Client: The target is tubulin-specific chaperone A from Russulaceae: MSDSAATRRQLKIKAGVVKRYQKELALYRTEVVENERKLRSFTDTAASTNEGESWDVRNAASLVRESENMVRDTTTRLERAAGELEDLLKSAKRNAELEQDPQLRNAETVLAAVSSA
The starting antibody Fv, numbered sequentially along each chain, is: VH: DVQLQESGPSLVKPSQTLSLTCSVTGDSVSGYYWSWIRKFPGNRLEYMGYVRNNDNAYYNPSLKSRISITRDTSKNQYYLDLNSVTTEDTATYYCANRYLDYWGQGTLVTVSA VL: DIVLTQSPATLSVTPGNSVSLSCRASQSVDVFLHWYQQKSHESPRLLIKFISSLESGIPSRFSGSGSGTDFTLSINSVETEDFGMYFCQQDFDDPYTFGGGTKLEIK

The predicted pose of the binder on its target:
């Protein structure tokens, strides 16, 4: 197997990992927003029931924390994966056979999307 | 360090509900959304599902009418309920994080009359 | 369901020799193929994620390769602590599935 073929395969693999974590991070960020909305709702409804509100506020706060932890964990996984892809991309660009390769272009597109986020 | 521990009955009768708890302890937790997996006699593994919150659970279609995964985040615990069990549900049950890179020790549940 | 077929079911090896374990998917799982090790009385342990990426703390004698439907876990110079069960797992499509496992045992 040529060095170009091996590099092409690794570009596809590492770009796929980055895309996977980026999609999941977006999902978890949406969950943070949803859970923050629930927490605000329970906090704003201060007068309806004292015992139920205390439990509801604590439970909603815990859900916010959990979704925030998933965002943090998945961000770390994404950053590590993107760094690996970026390093591979720099090496791949030194290979003239790969300059116009679709997997190299895909890797560039994937990294651009991570950087703008 | 983070530890996952399954607990619950080791013996359940057919037609009953199997109920297990996953407790998370330690200094830090990675992947707060949790999965349940089971290993049957003969070393076959089955992914059962995971939960992000009670409204956003994923369940294996083979189990979806019988399975519920819930949580009490104030206790840092997650739960598996599997209804209407048969002897075919005898397995070692594991909890794990969303990405399956942290697993509990497992608990053997036998379903027998 | 995507079926993952592992072969051989059992592989006997003398420590120091190298082995390869096969996992074949009934349809493409793209890059979403992972490998786990399970020793007796232990939980599964993630070895390799996304075909070829070694998990932190896994010895470099483990490596993964393959594409699409045909995947290989390789162990260069098997050590005594490597004996046990090996499973492939896909999370490309619902439901997520595991292979039937390969038992690696001392010859």
């Amino acid at each position: 197997m040529s060095d170009s073929a091996a590099t092409r395969r690794q570009l596809k693999i590492k770009a796929g990992v980055v895309k996977r974590y980026q999609k999941e991070l977006a999902l978890y960020r949406t969950e943070v927003v949803e859970n923050e909305r629930k927490l605000r709702s329970f906090t704003d409804t201060a007068a309806s029931t004292n015992e139920g509100e205390s439990w509801d506020v604590r439970n909603a706060a815990s859900l916010v924390r959990e979704s925030e932890n998933m965002v943090r964990d998945t961000t770390t996984r994404l950053e590590r994966a993107a760094g690996e892809l970026e390093d591979l991309l720099k090496s791949a660009k030194r290979n003239a056979e790969l300059e116009q390769d679709p997997q190299l272009r895909n890797a560039e597109t994937v990294l651009a999307a991570v950087s703008s986020a | 360090d983070v530890q996952l521990q399954e607990s619950g009955p080791s013996l359940v009768k057919p037609s009953q509900t199997l109920s297990l708890t996953c407790s998370v302890t330690g200094d830090s937790v990675s992947g707060y959304y949790w999965s349940w997996i089971r290993k049957f006699p003969g070393n076959r593994l089955e992914y059962m599902g995971y939960v992000r919150n009670n409204d956003n659970a994923y369940y294996n279609p083979s189990l979806k009418s019988r399975i519920s995964i819930t949580r009490d985040t104030s206790k840092n615990q997650y739960y598996l309920d599997l209804n209407s069990v048969t002897t075919e549900d005898t397995a070692t049950y594991y909890c794990a994080n969303r990405y399956l890179d942290y697993w509990g020790q497992g608990t053997l549940v036998t379903v027998s009359a | 369901d995507i079926v993952l077929t592992q072969s051989p079911a059992t592989l006997s090896v003398t420590p120091g020799n190298s082995v390869s374990l096969s996992c074949r998917a009934s349809q493409s799982v793209d890059v979403f193929l992972h490998w786990y090790q399970q020793k007796s009385h232990e939980s599964p342990r993630l070895l390799i994620k996304f075909i070829s990426s070694l998990e932190s703390g896994i010895p470099s004698r483990f490596s993964g390769s393959g594409s699409g439907t045909d995947f290989t876990l390789s162990i260069n110079s098997v050590e005594t602590e490597d004996f046990g069960m090996y499973f492939c797992q896909q999370d490309f499509d619902d439901p997520y599935t595991f292979g039937g496992g390969t038992k690696l045992e001392i010859k």

Consultant: The structures here are computed models, so every effect on binding is a prediction, not a measurement.

Client: What does the first step, VH p.Arg52Leu with VL p.Val31Ile/p.Asp91Arg, do?

Consultant: It ranks far worse, and the start remains the parent sequence. Originally, VH Arg52 forms a salt bridge with target Glu31, VL Asp91 forms another with target Arg20, and VL Val31 rests against target Ile13. The variant cannot be placed reliably. Removing both charge pairs and putting a positive charge near target Arg20 is a plausible cause.

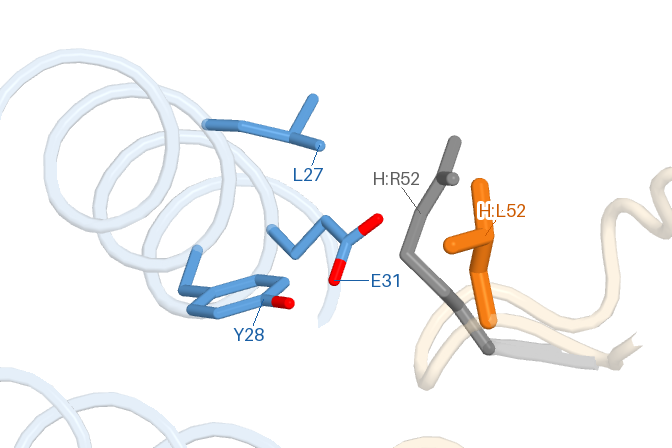
VH p.Arg52Leu overlaid on the earlier pose, with the old side chain gray, the new one orange, and target Leu27, Tyr28 and Glu31 blue. In every panel, a dashed line is a polar contact in that particular model; only those that persist from model to model count as bonds in the text.

Client: And VH p.Asn54Gly/p.Arg98Ile/p.Asp101Glu?

Consultant: That ranks better and becomes the parent sequence. VH Arg98 pairs with target Glu24 but lies near the positive target Arg20; isoleucine makes no lasting contact. VH Glu101 keeps the salt bridge to target Arg77, and VH Gly54 grazes target Leu63. Relief of repulsion may outweigh the lost bridge, though no edit is isolated.

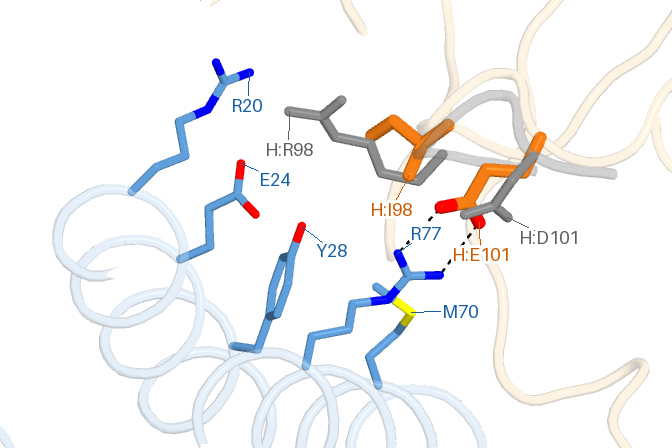
VH p.Arg98Ile/p.Asp101Glu with target Arg20, Glu24, Tyr28, Met70 and Arg77.

Client: What about VH p.Gly31Leu with VL p.Tyr96Glu?

Consultant: The ranking is about the same, so neither is kept. VH Gly31 only brushes target Glu66, Asn69 and Met70, as VL Tyr96 does target Arg20. Neither replacement holds a contact, suggesting these light touches contribute little.

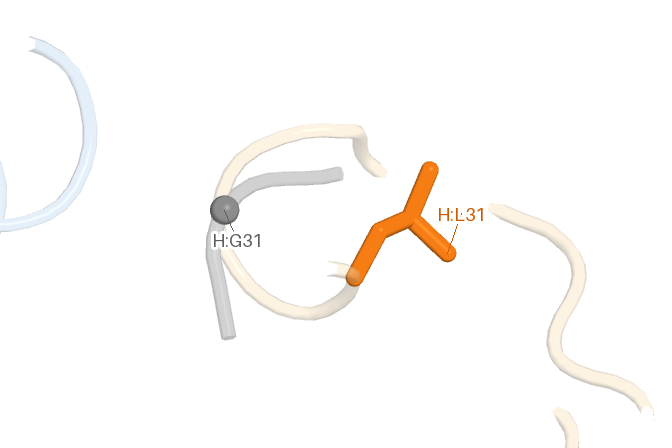
VH p.Gly31Leu, with the old binder overlaid on the new pose.

Client: How does VH p.Ser30Gln/p.Tyr32Asn fare?

Consultant: It ranks about level with the parent sequence, which stays. Either residue at VH 30 skims target Asn69, while VH Asn32 gives up tyrosine's faint contacts with target Asp73 and Arg77. Both positions look peripheral.

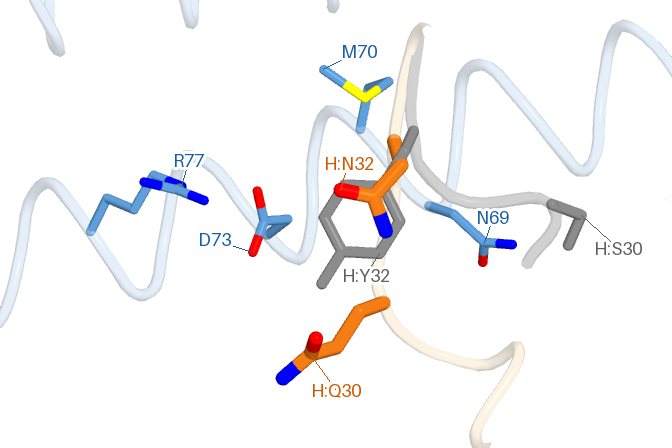
VH p.Ser30Gln/p.Tyr32Asn with target Asn69, Met70, Asp73 and Arg77.

Client: And VL p.Phe50Gln/p.Ser52His?

Consultant: This step ranks worse and is dropped. VL Phe50 lies against target Val17 and Tyr21; glutamine keeps the former contact and hydrogen-bonds to the latter. VL His52 retains serine's hydrogen bond to target Gln10 and adds packing there and on target Ile13. Those gains may not replace an aromatic ring on a hydrophobic patch.

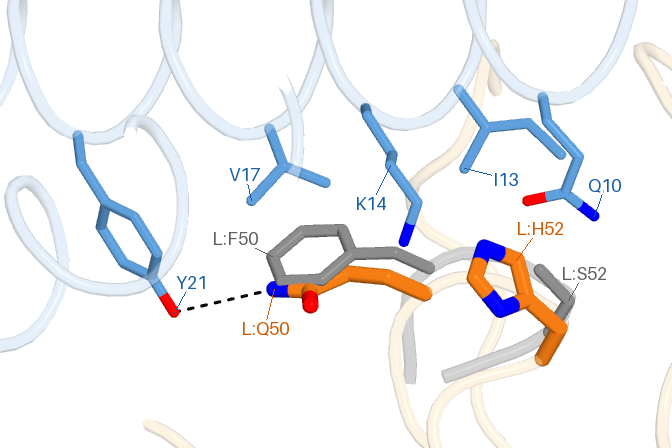
VL p.Phe50Gln/p.Ser52His with target Gln10, Ile13, Val17 and Tyr21.

Client: What happens with VH p.Ile98Arg/p.Glu101Asp?

Consultant: It ranks far worse, so VH Ile98 and Glu101 stay. The restored VH Arg98 bridges to target Glu24 and VH Asp101 still pairs with target Arg77, while VH Tyr99 loses its hydrogen bond to target Tyr28. With VH Gly54 unchanged, this shows that the two CDR-H3 edits matter, taken together, and that an extra salt bridge need not improve predicted binding.

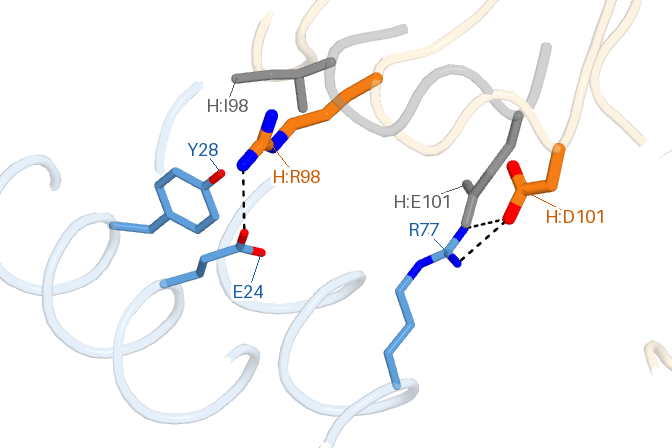
VH p.Ile98Arg/p.Glu101Asp with target Glu24, Tyr28 and Arg77.

Client: What about VH p.Gly31Val/p.Glu101Asp with VL p.Val31Leu?

Consultant: That ranks worse and is set aside. VL Leu31 still meets target Gly16 but loses valine's packing on target Ile13. VH Val31 loses glycine's light contacts, VH Asp101 keeps its bridge, and VH Tyr99 switches a hydrogen bond from target Tyr28 to Thr74. Leucine's shape or the shorter acid could be responsible.

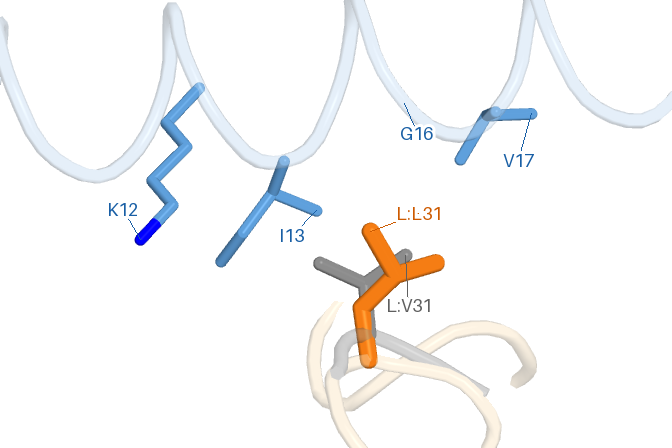
VL p.Val31Leu with target Lys12, Ile13, Gly16 and Val17.

Client: And VH p.Tyr99Asn with VL p.Phe32Trp?

Consultant: The pair ranks worse, leaving the parent sequence unchanged. VH Tyr99 nestles against target Tyr21, Glu24 and Arg77, hydrogen-bonding to target Glu24 and Tyr28; asparagine only just reaches Arg77. VL Trp32 covers target Arg20 as phenylalanine does, so the missing tyrosine is the likelier cause.

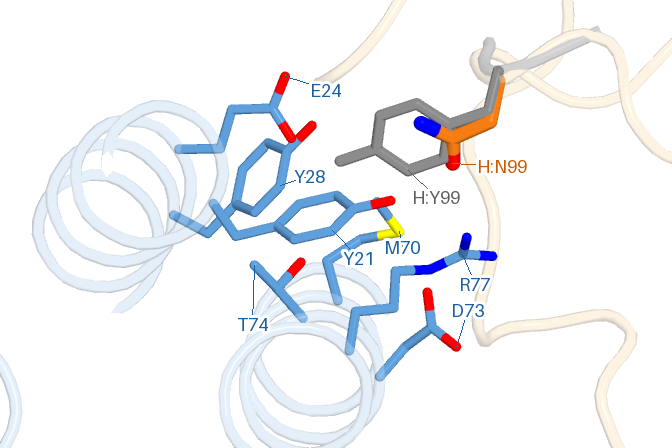
VH p.Tyr99Asn with target Tyr21, Glu24, Tyr28 and Arg77.

Client: How about VH p.Tyr32Leu with VL p.Phe32Tyr?

Consultant: This ranks better, and both edits enter the parent sequence. VL Tyr32 keeps the ring on target Arg20, adds packing on target Gly16 and hydrogen-bonds to that glycine's backbone, presumably through its new hydroxyl. VH 32 remains marginal. VH Tyr99 gains contact with target Met70 but loses its bond to target Tyr28. The backbone bond may explain the gain, though either edit could contribute.

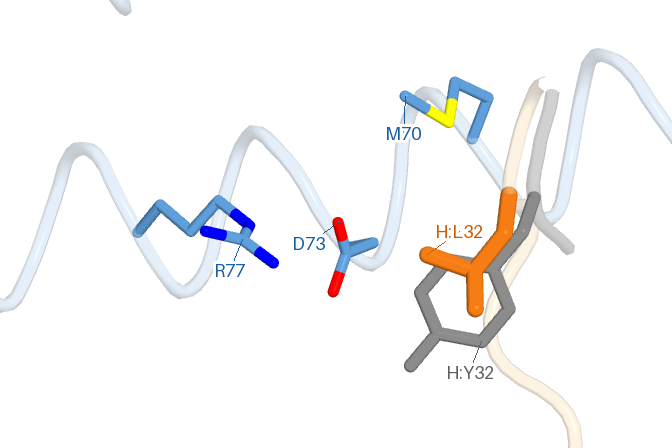
VH p.Tyr32Leu with target Met70, Asp73 and Arg77.

Client: What does VH p.Ser30Gly with VL p.Tyr32Phe/p.Phe92Asp do?

Consultant: It ranks worse and is not kept. VL Phe32 loses the bond and packing at target Gly16, VL Asp92 loses a slight touch on target Arg20, and VH 30 stays peripheral. Packing by VH Arg52 and Asn53 also recedes, so the cost may extend beyond the hydroxyl.

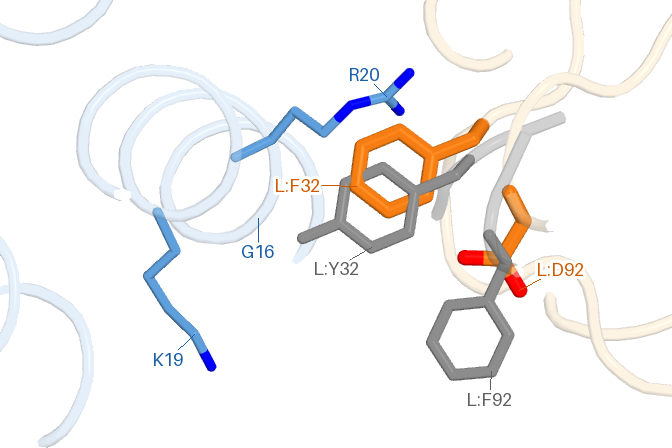
VL p.Tyr32Phe/p.Phe92Asp with target Gly16, Lys19 and Arg20.

Client: And VH p.Ser30Gly/p.Tyr33Phe/p.Asp55Gly?

Consultant: The variant ranks worse, so the parent sequence stands. VH Tyr33 contacts target Tyr28, Glu31, Glu66 and Met70, hydrogen-bonding to Glu31. Phenylalanine loses both glutamates. The glycines replace residues with little or no contact, which points to the lost hydroxyl, although they might also loosen their loops.

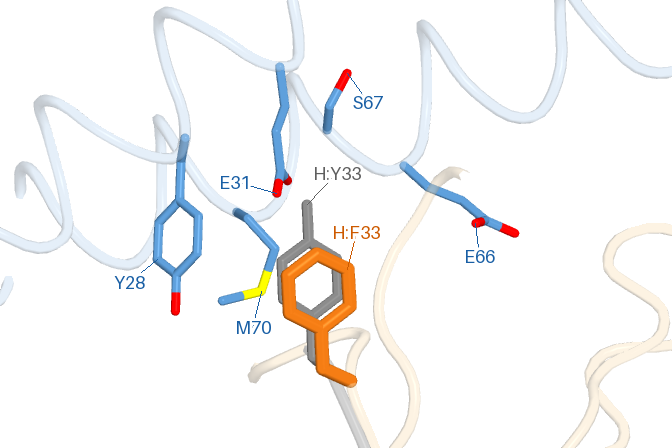
VH p.Tyr33Phe with target Tyr28, Glu31, Glu66 and Met70.

Client: What about VH p.Tyr33Phe with VL p.Tyr32Arg/p.Asp91Glu?

Consultant: This one ranks far worse and is discarded. VH Phe33 again loses the glutamates. VL Arg32 gives up target Gly16 and sets a positive charge beside target Arg20. VL Glu91 still bridges to that arginine, but loses the backbone hydrogen bond and approaches target Glu24. Two like-charge pairings probably compound the lost bonds.

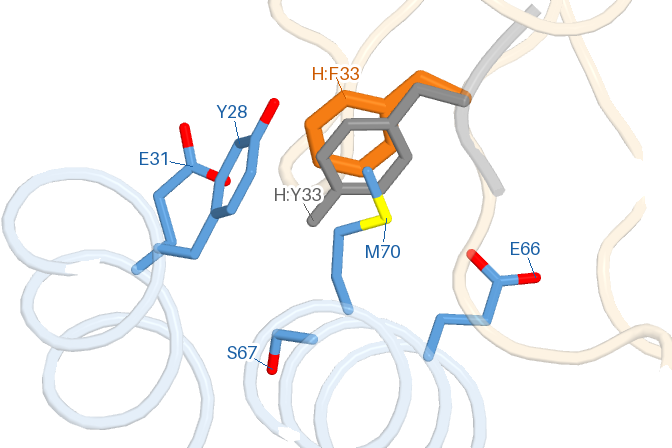
VH p.Tyr33Phe beside target Tyr28, Glu31, Glu66 and Met70.

Client: How does VH p.Asn53His/p.Tyr99Asp/p.Glu101Val compare?

Consultant: It ranks far worse, and nothing carries forward. In the parent sequence, VH Asn53 hydrogen-bonds to target Asn35, Glu66 and the Leu63 backbone. The step also removes the VH Tyr99 ring and the acid paired with target Arg77. No trustworthy arrangement emerges, so the new contacts are unknown, but disturbing three anchors could explain the drop.

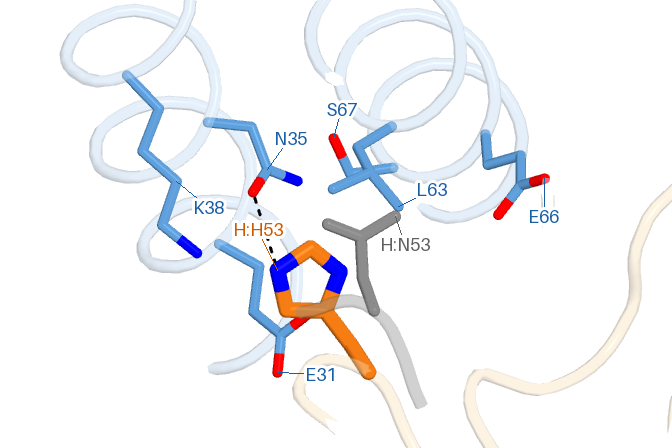
VH p.Asn53His with target Glu31, Asn35, Leu63 and Glu66.

Client: And VH p.Asn53Leu/p.Gly54Ile with VL p.Val31Leu?

Consultant: These rank worse together and are dropped. VH Leu53 trades asparagine's hydrogen bonds for packing on target Glu31. VL Leu31 loses target Lys12 and Ile13, and VL Tyr32 loses its backbone bond. VH Ile54 gains packing on target Lys38 and Leu63, and VH Asp55 bridges to that lysine, apparently without compensating.

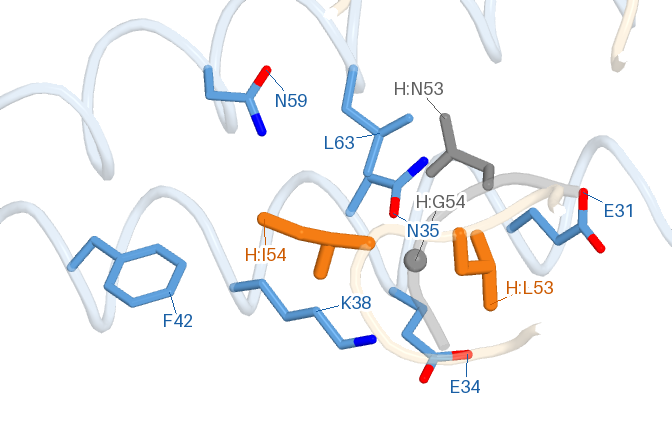
VH p.Asn53Leu/p.Gly54Ile with target Glu31, Asn35, Lys38 and Leu63.

Client: What comes of VH p.Tyr33Phe with VL p.Tyr32Phe?

Consultant: It ranks worse, so both tyrosines stay. Only two hydroxyls are removed, and the hydrogen bonds to target Glu31 and Gly16 go with them, as do some contacts of VH Arg52 and Asn53. At least one hydroxyl matters, though this step cannot separate them.

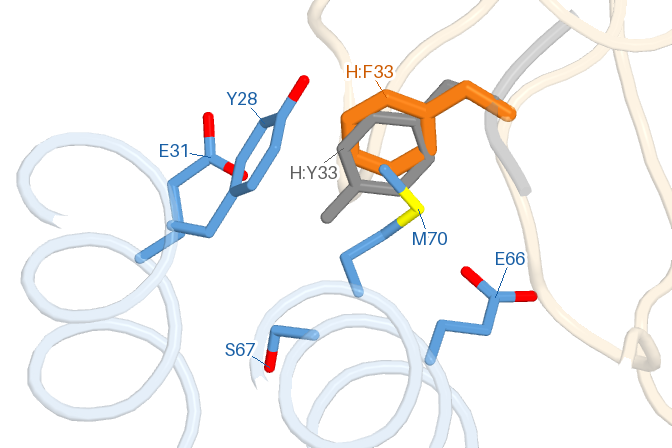
VH p.Tyr33Phe among target Tyr28, Glu31, Glu66 and Met70.

Client: And VH p.Tyr99Ser/p.Glu101Asp with VL p.Asp30Glu?

Consultant: That ranks worse and is left out. VH Ser99 merely grazes target Arg77, losing tyrosine's broad packing and its bond to target Glu24. VH Asp101 keeps its bridge, VL Glu30 loses a faint touch on target Lys12, and VH Asn53 lets go of target Leu63 and Glu66. Serine is probably too small for this site.

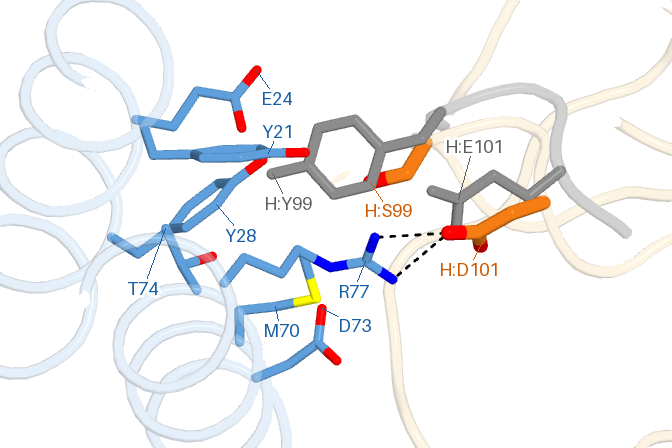
VH p.Tyr99Ser/p.Glu101Asp with target Tyr21, Glu24, Met70 and Arg77.

Client: What about VH p.Val29Ile/p.Tyr33Phe with VL p.Tyr32Phe?

Consultant: It ranks worse, and the parent sequence holds. Both phenylalanines again lack the tyrosines' hydrogen bonds, and VH Ile29 loses a slight contact with target Asn69. New packing of VH Ser30 against target Glu66 seems insufficient to offset that.

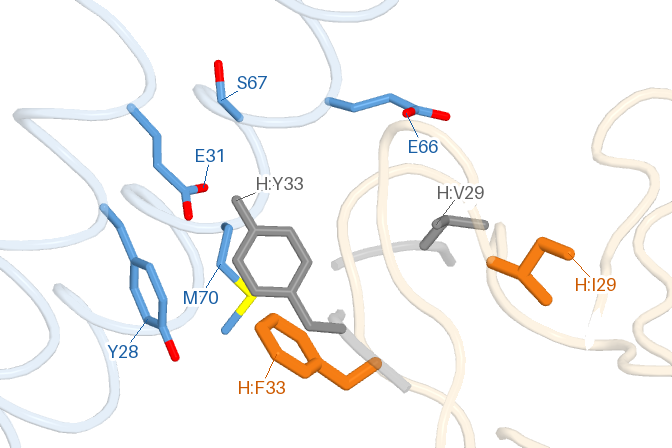
VH p.Val29Ile/p.Tyr33Phe with target Tyr28, Glu31, Glu66 and Met70.

Client: Which design is best overall?

Consultant: The one carrying VH p.Tyr32Leu/p.Asn54Gly/p.Arg98Ile/p.Asp101Glu and VL p.Phe32Tyr. It ranks far better than the start, with a confidently predicted interface: VH: DVQLQESGPSLVKPSQTLSLTCSVTGDSVSGLYWSWIRKFPGNRLEYMGYVRNGDNAYYNPSLKSRISITRDTSKNQYYLDLNSVTTEDTATYYCANIYLEYWGQGTLVTVSA VL: DIVLTQSPATLSVTPGNSVSLSCRASQSVDVYLHWYQQKSHESPRLLIKFISSLESGIPSRFSGSGSGTDFTLSINSVETEDFGMYFCQQDFDDPYTFGGGTKLEIK

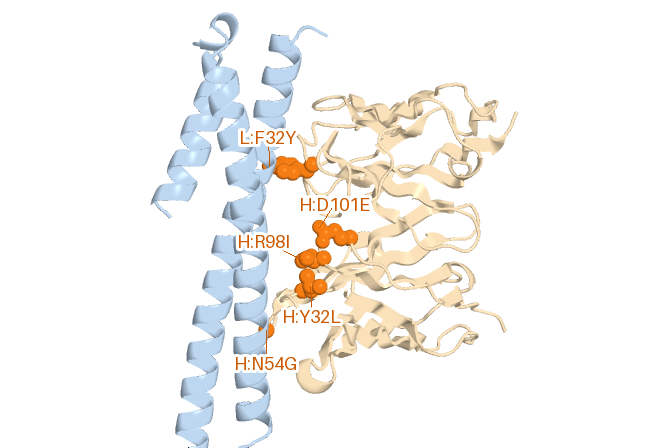
The final complex, with the target pale blue, the binder pale orange and side chains changed from the start as orange spheres.

Client: What does this target want from a binder?

Consultant: The predictions favor tyrosines that both pack and hydrogen-bond along its helices: VH Tyr33 at target Glu31, VH Tyr99 at target Glu24, and VL Tyr32 at the target Gly16 backbone. They favor complementary charges, with VH Arg52 facing target Glu31, VL Asp91 facing target Arg20, and VH Glu101 facing target Arg77, alongside an uncharged VH Ile98. Polar VH Asn53 suits target Asn35 and Glu66, while VL Val31 and Phe50 suit hydrophobic target Ile13, Val17 and Tyr21.

They disfavor positive charges near target Arg20, small residues at VH 99, leucine at VL 31, and removing the hydroxyls at VH 33 and VL 32. Because the edits come in groups, each single-position preference remains an inference.